# Mutating a minibinder against a putative Vibrio acyl-CoA N-acyltransferase

The target, a putative acyl-CoA N-acyltransferase from Vibrio: MQKLTVIECKKDSPFVEPLEALFQQSWADFTFLNSGAFSSDLPPVFAALIGEKLAGGLSFTRHQAPNSERDAIWVNALSVLPEYRGRGIASHLLKYAVESITAHHLPFLYAYTNVPELYLSLGWFKMDIECEPEHCVMCLPLS

The starting 67-residue minibinder: NLTPEEEREAGMEILRRIAKERGLTEEEEEKAQTVLFMLLEEYPGNLEVVESVLRGYVEHLQEQRAQ

Computed backbone of the complex, before any changes:
């Protein structure tokens, strides 16, 4: 019975390369370098482990808020390996993300997703703005 | 065109209209008001976006009530 653990993935972690490769399966151009990961301006990269094996992860980026000139923080990437899906790992990662963002004193956290049901269950809401087909912007009030 | 005070008043009128249209509870209205003021600060001068996002938030609250 292997245990789920969520860790902060530092830039020198052995999980950085496997996690980057996981994100690239969904977003071919993804790199931690281009997302600005490991900067003091962003919350940590999170890795989810089952035992000692990588099961998934979450990363942030800085980008303009929807329909705004103001900078905001977005959950940039969230992925779980197929063999580990259905165990609540994505929800766990999002809960760690939300806890970590409180130190940044922002009014909202944003995500762009094709799986809004995951976010809705955690208190995020869908913004009514134009998006690509099957995608939406999710918003979480942080007060 | 609007001062910050006028913008807050316009935002409160939007919320009152939504509350009446959707039948918000007192608790739901209080939550929506908090989010309204956060939206007014995040989207200054853009009441159209503020209203649209606030309606999405209200819809979310009512879906949670139905569950």

The site centres on the target's strand residues Phe108, Tyr110 and Pro141, with loops contributing Ala65 to Arg70, Pro107, and Trp124 to Asp128. Binder helix 2 lies against target Phe108, the following loop meets target Pro66 to Ser68, and helix 3 covers target Phe125.

All structures and binding effects here are computed, not measured. Each candidate mutates the template, meaning the best binder so far.

## Met38Ala and Leu39Ala

This pair gives a large predicted gain and becomes the template. Both helix 2 alanines still touch target Phe108, and Ala38 keeps target Pro107 while giving up Pro141 and Ser143. Binder Val35 now reaches target Phe108, and binder Glu42 trades its salt bridge to target Arg70 for a hydrogen bond to Tyr110. Smaller side chains may let the helix settle closer, though neither mutation can be credited alone.

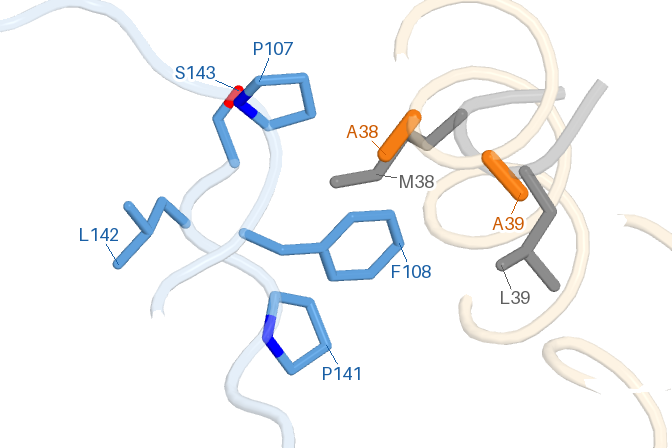
Met38Ala and Leu39Ala near target Pro107, Phe108 and Pro141, with old side chains gray, new ones orange and target residues blue. Dashes in these pictures mark polar contacts in a single prediction; the description keeps to bonds found in a majority of the models.

## Gly56Tyr and Glu63Asp

The predicted effect is about neutral, so the template stays. In helix 3, Gly56 only grazes the target, whereas tyrosine lies against target Phe125, Met127 and Asp128 and hydrogen-bonds to the last. These added contacts bring no evident benefit. Binder position 63 makes no lasting contact either way.

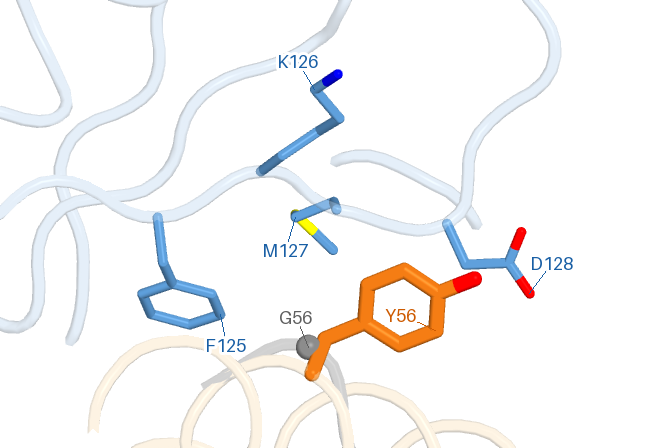
Gly56Tyr beside target Phe125, Met127 and Asp128.

## Tyr43Met and Ser52Lys

This candidate is a poorer predicted binder. In the binder's loop, Tyr43 hydrogen-bonds to target Tyr110 and the Pro66 backbone; methionine lacks the hydroxyl and only brushes them. That may explain the loss, since helix 3 position 52 has little contact with target Asp128 before or after.

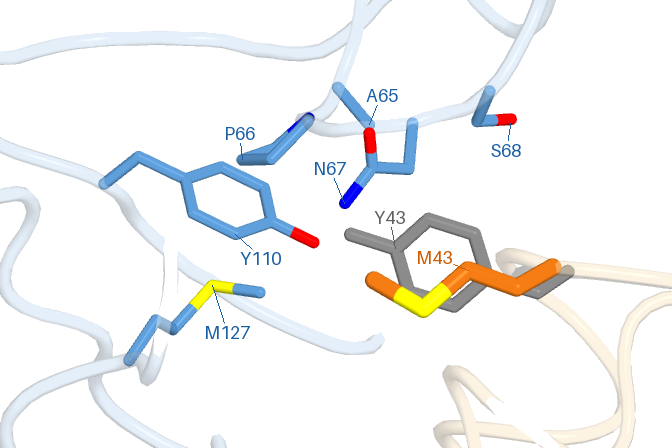
Tyr43Met among target Pro66, Ser68 and Tyr110.

## Val35Leu and Glu42Met

Together these are predicted to be very damaging. On the template's helix 2, Val35 rests on target Phe108 and Pro141, while Glu42 hydrogen-bonds to target Tyr110. Leucine adds bulk and methionine removes a polar group, but the mutant cannot be placed reliably, leaving the cause uncertain.

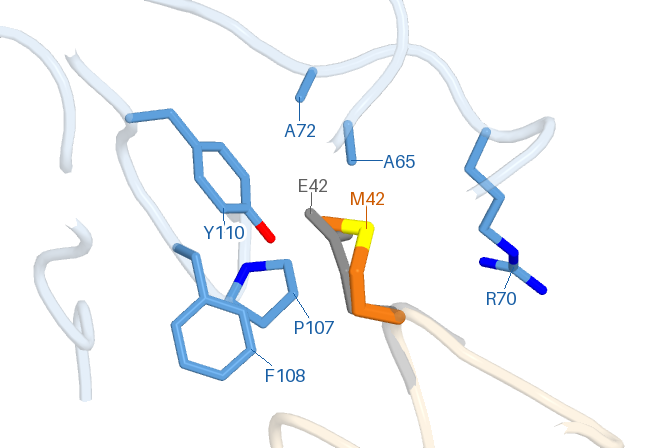
Glu42Met near target Arg70, Phe108 and Tyr110.

## Glu27Asp

Shortening this side chain is predicted to be harmless, but it is not carried forward. Neither acid at this helix 2 position keeps contact with the target, which fits the lack of change.

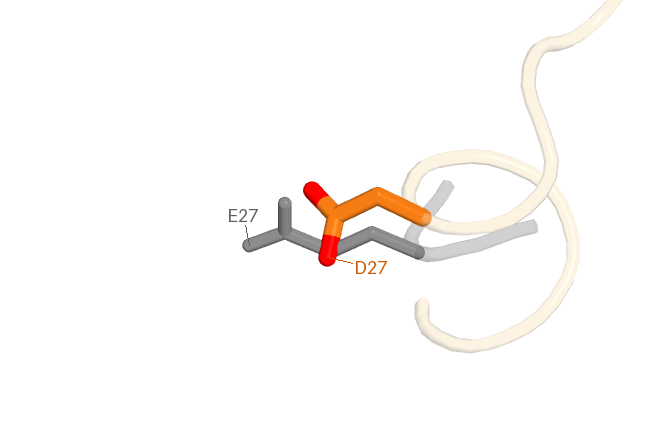
Glu27Asp, with no target residue near enough to draw.

## Val35Met and Tyr43Leu

A large predicted loss follows, with no dependable binding geometry. Leucine cannot make the side-chain hydrogen bonds that binder Tyr43 offers target Pro66 and Tyr110, and methionine may fit target Phe108 and Pro141 less well than compact valine. Either could be responsible.

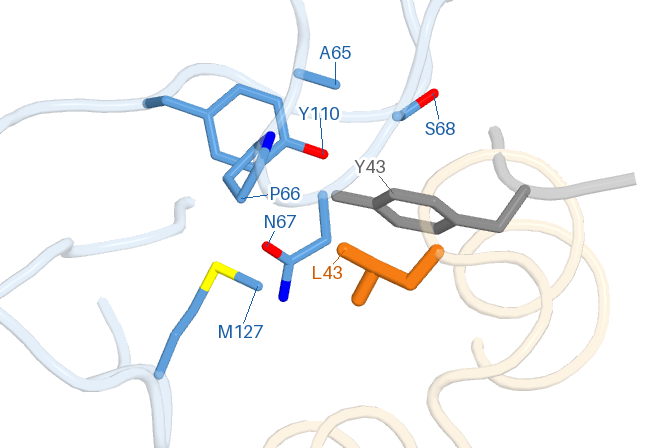
Tyr43Leu beside target Pro66, Ser68 and Tyr110.

## Glu42His and Tyr57Arg

The predicted effect is strongly negative. Histidine replaces the glutamate bonded to target Tyr110, while charged arginine replaces a helix 3 ring lying against target Phe125. Losing that aromatic pairing could be costly, but the modelled complex is too uncertain to show new contacts.

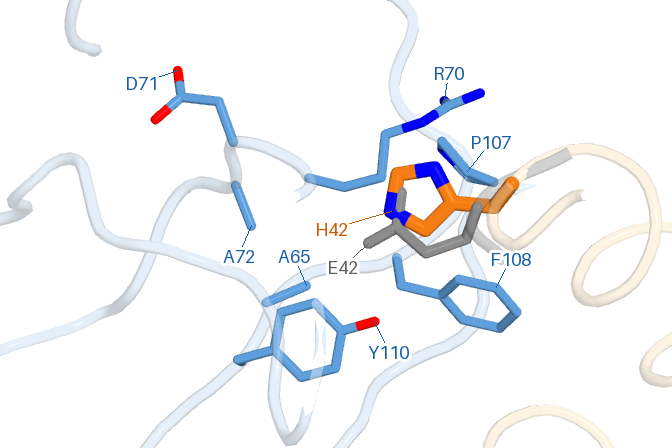
Glu42His near target Arg70, Pro107, Phe108 and Tyr110.

## Pro44Asp

This loop mutation is predicted to be harmful. Proline rests against target Arg70, and aspartate forms a salt bridge with it. However, binder Tyr43 loses its bond to the target Pro66 backbone, and binder Ala38 and Glu41 leave target Pro107. Proline's rigidity may hold the loop in a shape worth more than the charge pair.

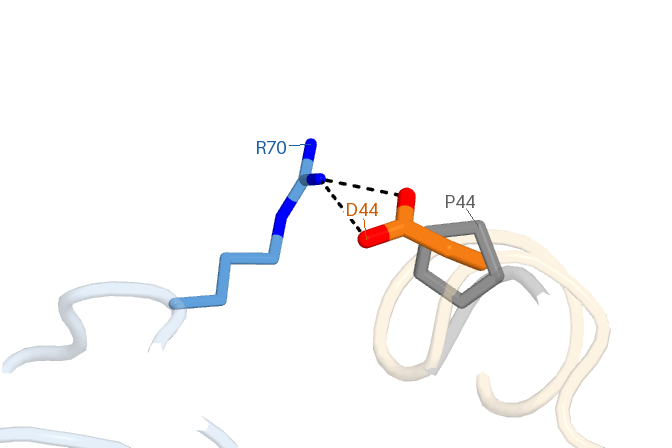
Pro44Asp next to target Arg70.

## Thr34Lys and Glu42Ala

The result is a better predicted binder, and both helix 2 mutations enter the template. Thr34 skims target Ser143, while Lys34 has no steady partner. Ala42 stays against target Pro107 and Phe108 but gives up the hydrogen bonds to Arg70 and Tyr110. Those bonds appear dispensable, although the gain cannot be assigned to one mutation.

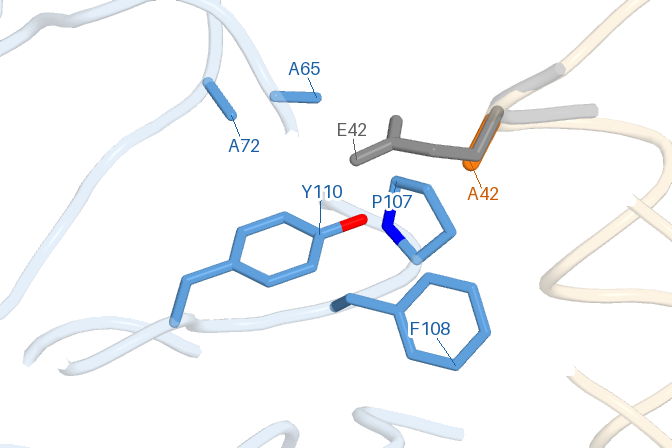
Glu42Ala beside target Pro107, Phe108 and Tyr110.

## Val35Ala and Glu41His

Here the predicted loss is large. Ala35 loses target Pro141 and scarcely reaches Phe108, while His41 touches target Pro107 as glutamate does. New contacts from binder Tyr57 and His60 do not compensate. The loss of valine's hydrophobic packing is a plausible cause, though histidine may contribute.

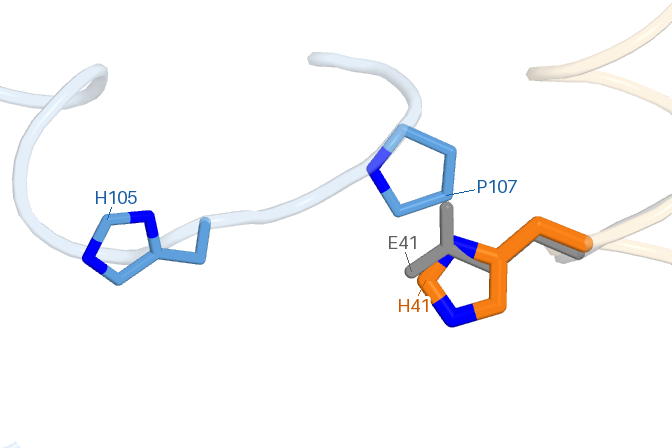
Glu41His near target His105 and Pro107.

## Glu41Asp and Ala42Arg

This candidate is a much poorer predicted binder and has no trustworthy placement. In the template, both positions touch target Pro107, and Ala42 also meets target Phe108. A long, charged arginine probably suits that nonpolar patch badly, and the shorter aspartate may fall short of it.

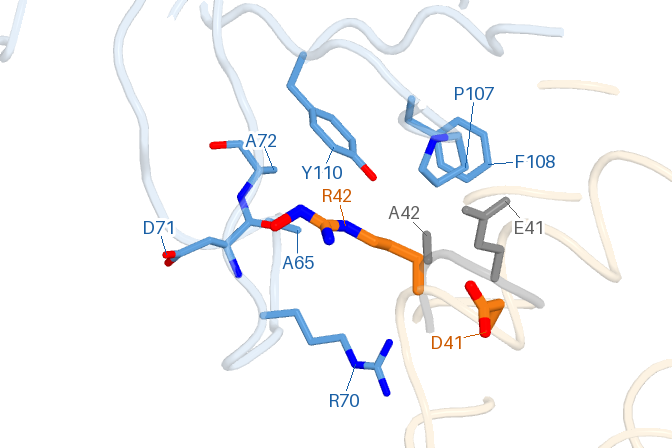
Ala42Arg and Glu41Asp near target Arg70, Pro107 and Phe108.

## Ala38Gln and Tyr43Asn

These mutations are predicted to be severely damaging, and the binder's position becomes uncertain. Glutamine brings a larger, polar group to target Pro107 and Phe108. Asparagine is probably too short to bridge target Pro66 and Tyr110 as tyrosine does.

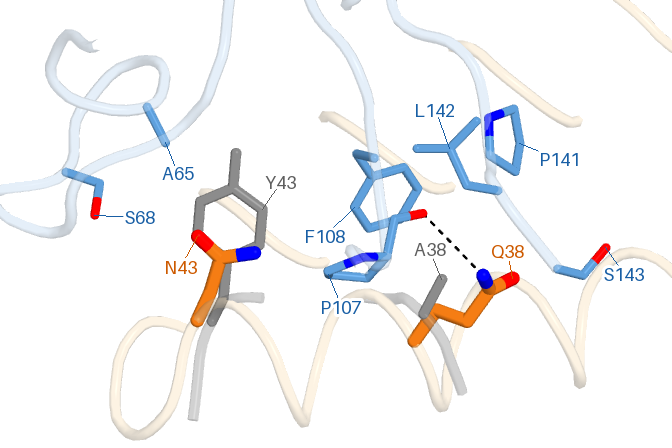
Ala38Gln and Tyr43Asn with target Ala65, Ser68, Pro107 and Phe108.

## Ala42Trp

On its own, this mutation has a strongly negative predicted effect. Tryptophan adds contacts with target Arg70, Ala72 and Leu106 and a hydrogen bond to Tyr110. Meanwhile, binder Ala38 and Glu41 lose target Pro107, and binder Pro44 loses target Arg70. The large ring seems to make room for itself by displacing its neighbours.

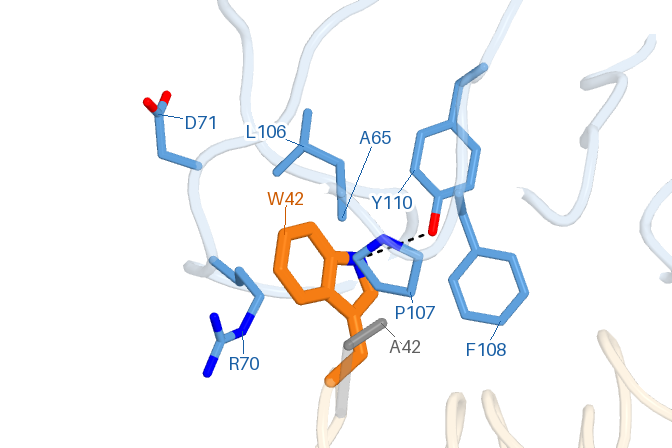
Ala42Trp among target Arg70, Leu106, Pro107, Phe108 and Tyr110.

## Ala38Phe and Pro44Glu

The pair brings a large predicted loss, with no reliable model of the complex. Phenylalanine may crowd target Pro107 and Phe108, while glutamate removes the loop's proline beside target Arg70. Both readings agree with earlier candidates at these positions.

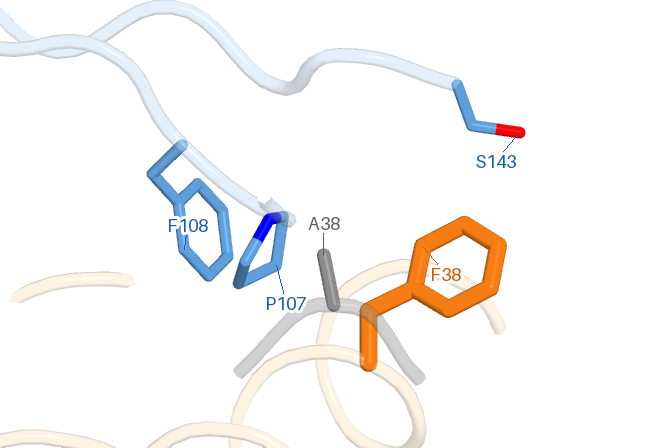
Ala38Phe beside target Pro107, Phe108 and Ser143.

## Gly56Tyr

Made alone on the present template, this mutation is predicted to be harmful. Where glycine just brushes target Phe125, tyrosine covers Phe125, Met127 and Asp128 and bonds to the Asp128 backbone. The contacts do not explain the loss.

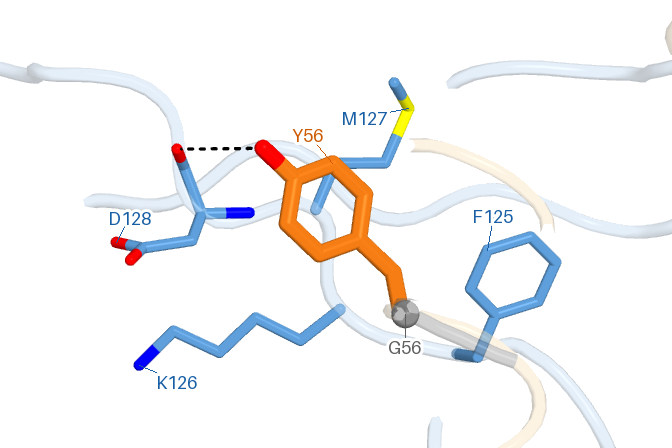
Gly56Tyr alongside target Phe125 to Asp128.

## Ala38Met and Ala39Leu

Restoring the starting residues makes a far poorer predicted binder. Both still touch target Phe108, and Met38 regains target Pro141, but binder Glu41 and Ala42 lose target Pro107. This supports the idea that bulk here keeps helix 2 from seating well.

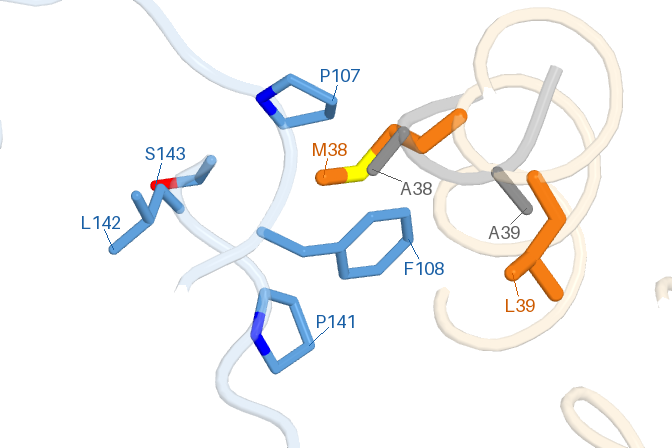
Ala38Met and Ala39Leu near target Pro107, Phe108 and Pro141.

## Val49His

Histidine here is predicted to be very harmful. Val49, in helix 3, sits against target Asn67. A bigger, more polar ring may not fit beside that loop, but the mutant's placement is too doubtful to tell.

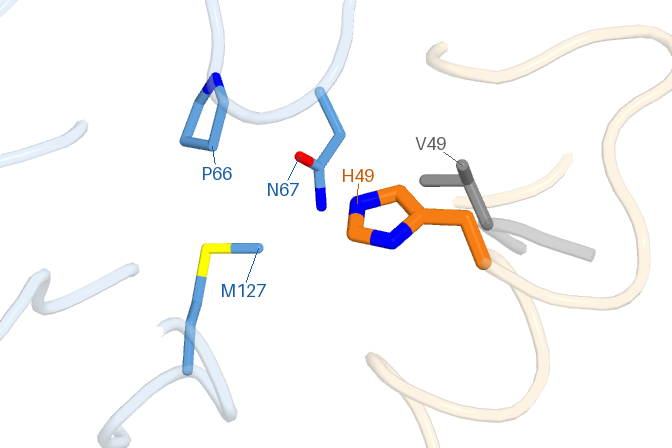
Val49His near target Pro66, Asn67 and Met127.

## Gly56Asp

The predicted gain is large, and this candidate becomes the template. Unlike glycine, aspartate lies against target Phe125, Met127 and Asp128, hydrogen-bonding to the Asp128 backbone despite the nearby like charge. Tyrosine reaches the same residues without a gain, so contacts alone are no explanation. Perhaps the shorter side chain makes them with less strain.

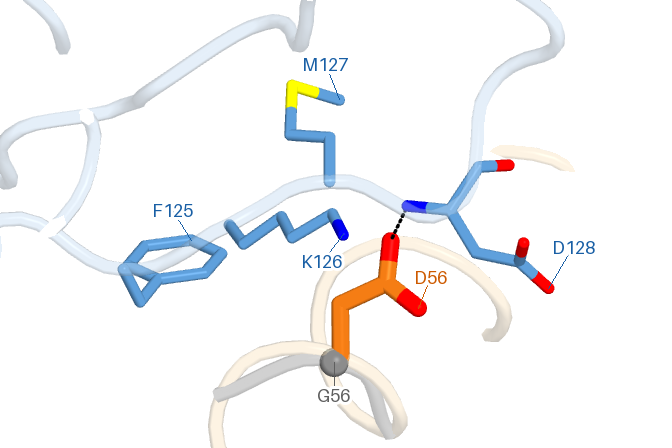
Gly56Asp beside target Phe125, Met127 and Asp128.

## The resulting design

The best design carries Thr34Lys, Met38Ala, Leu39Ala, Glu42Ala and Gly56Asp. It is a far better predicted binder than the start, with a confidently modelled interface.

Its sequence: NLTPEEEREAGMEILRRIAKERGLTEEEEEKAQKVLFAALEAYPGNLEVVESVLRDYVEHLQEQRAQ

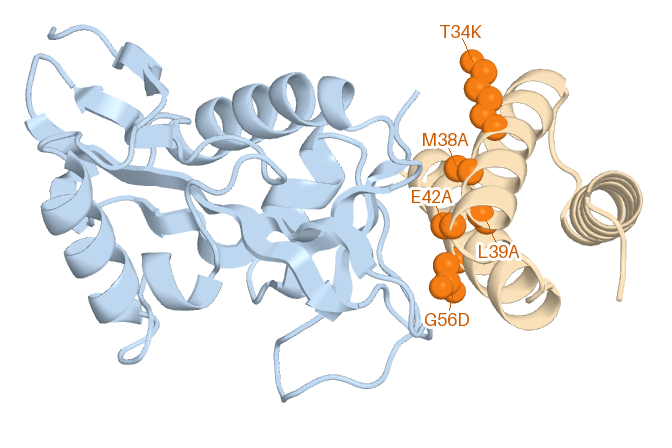
The final complex, with the target pale blue, the binder pale orange and side chains that differ from the start as orange spheres.

## What this target wants from a binder

The predictions favor a compact, nonpolar face on binder helix 2: alanines at 38, 39 and 42 over the target's Pro107 and Phe108 patch, with Val35 reaching target Phe108 and Pro141. In the binder's loop, they favor Tyr43, bonded to target Pro66 and Tyr110, and Pro44 against target Arg70. The evidence for binder positions 35, 38, 39 and 43 comes only from paired mutations.

On helix 3, they favor Val49 beside target Asn67, and aspartate over glycine or tyrosine at 56, next to the target Asp128 backbone. Binder Val53, Tyr57 and His60 complete the cover of target Phe125, though their individual contributions are untested.

The predictions argue against bulky residues at binder positions 38 and 42, histidine at 49, and replacing Val35, Tyr43 or Pro44. An added contact or salt bridge is best judged alongside what the neighbouring residues lose.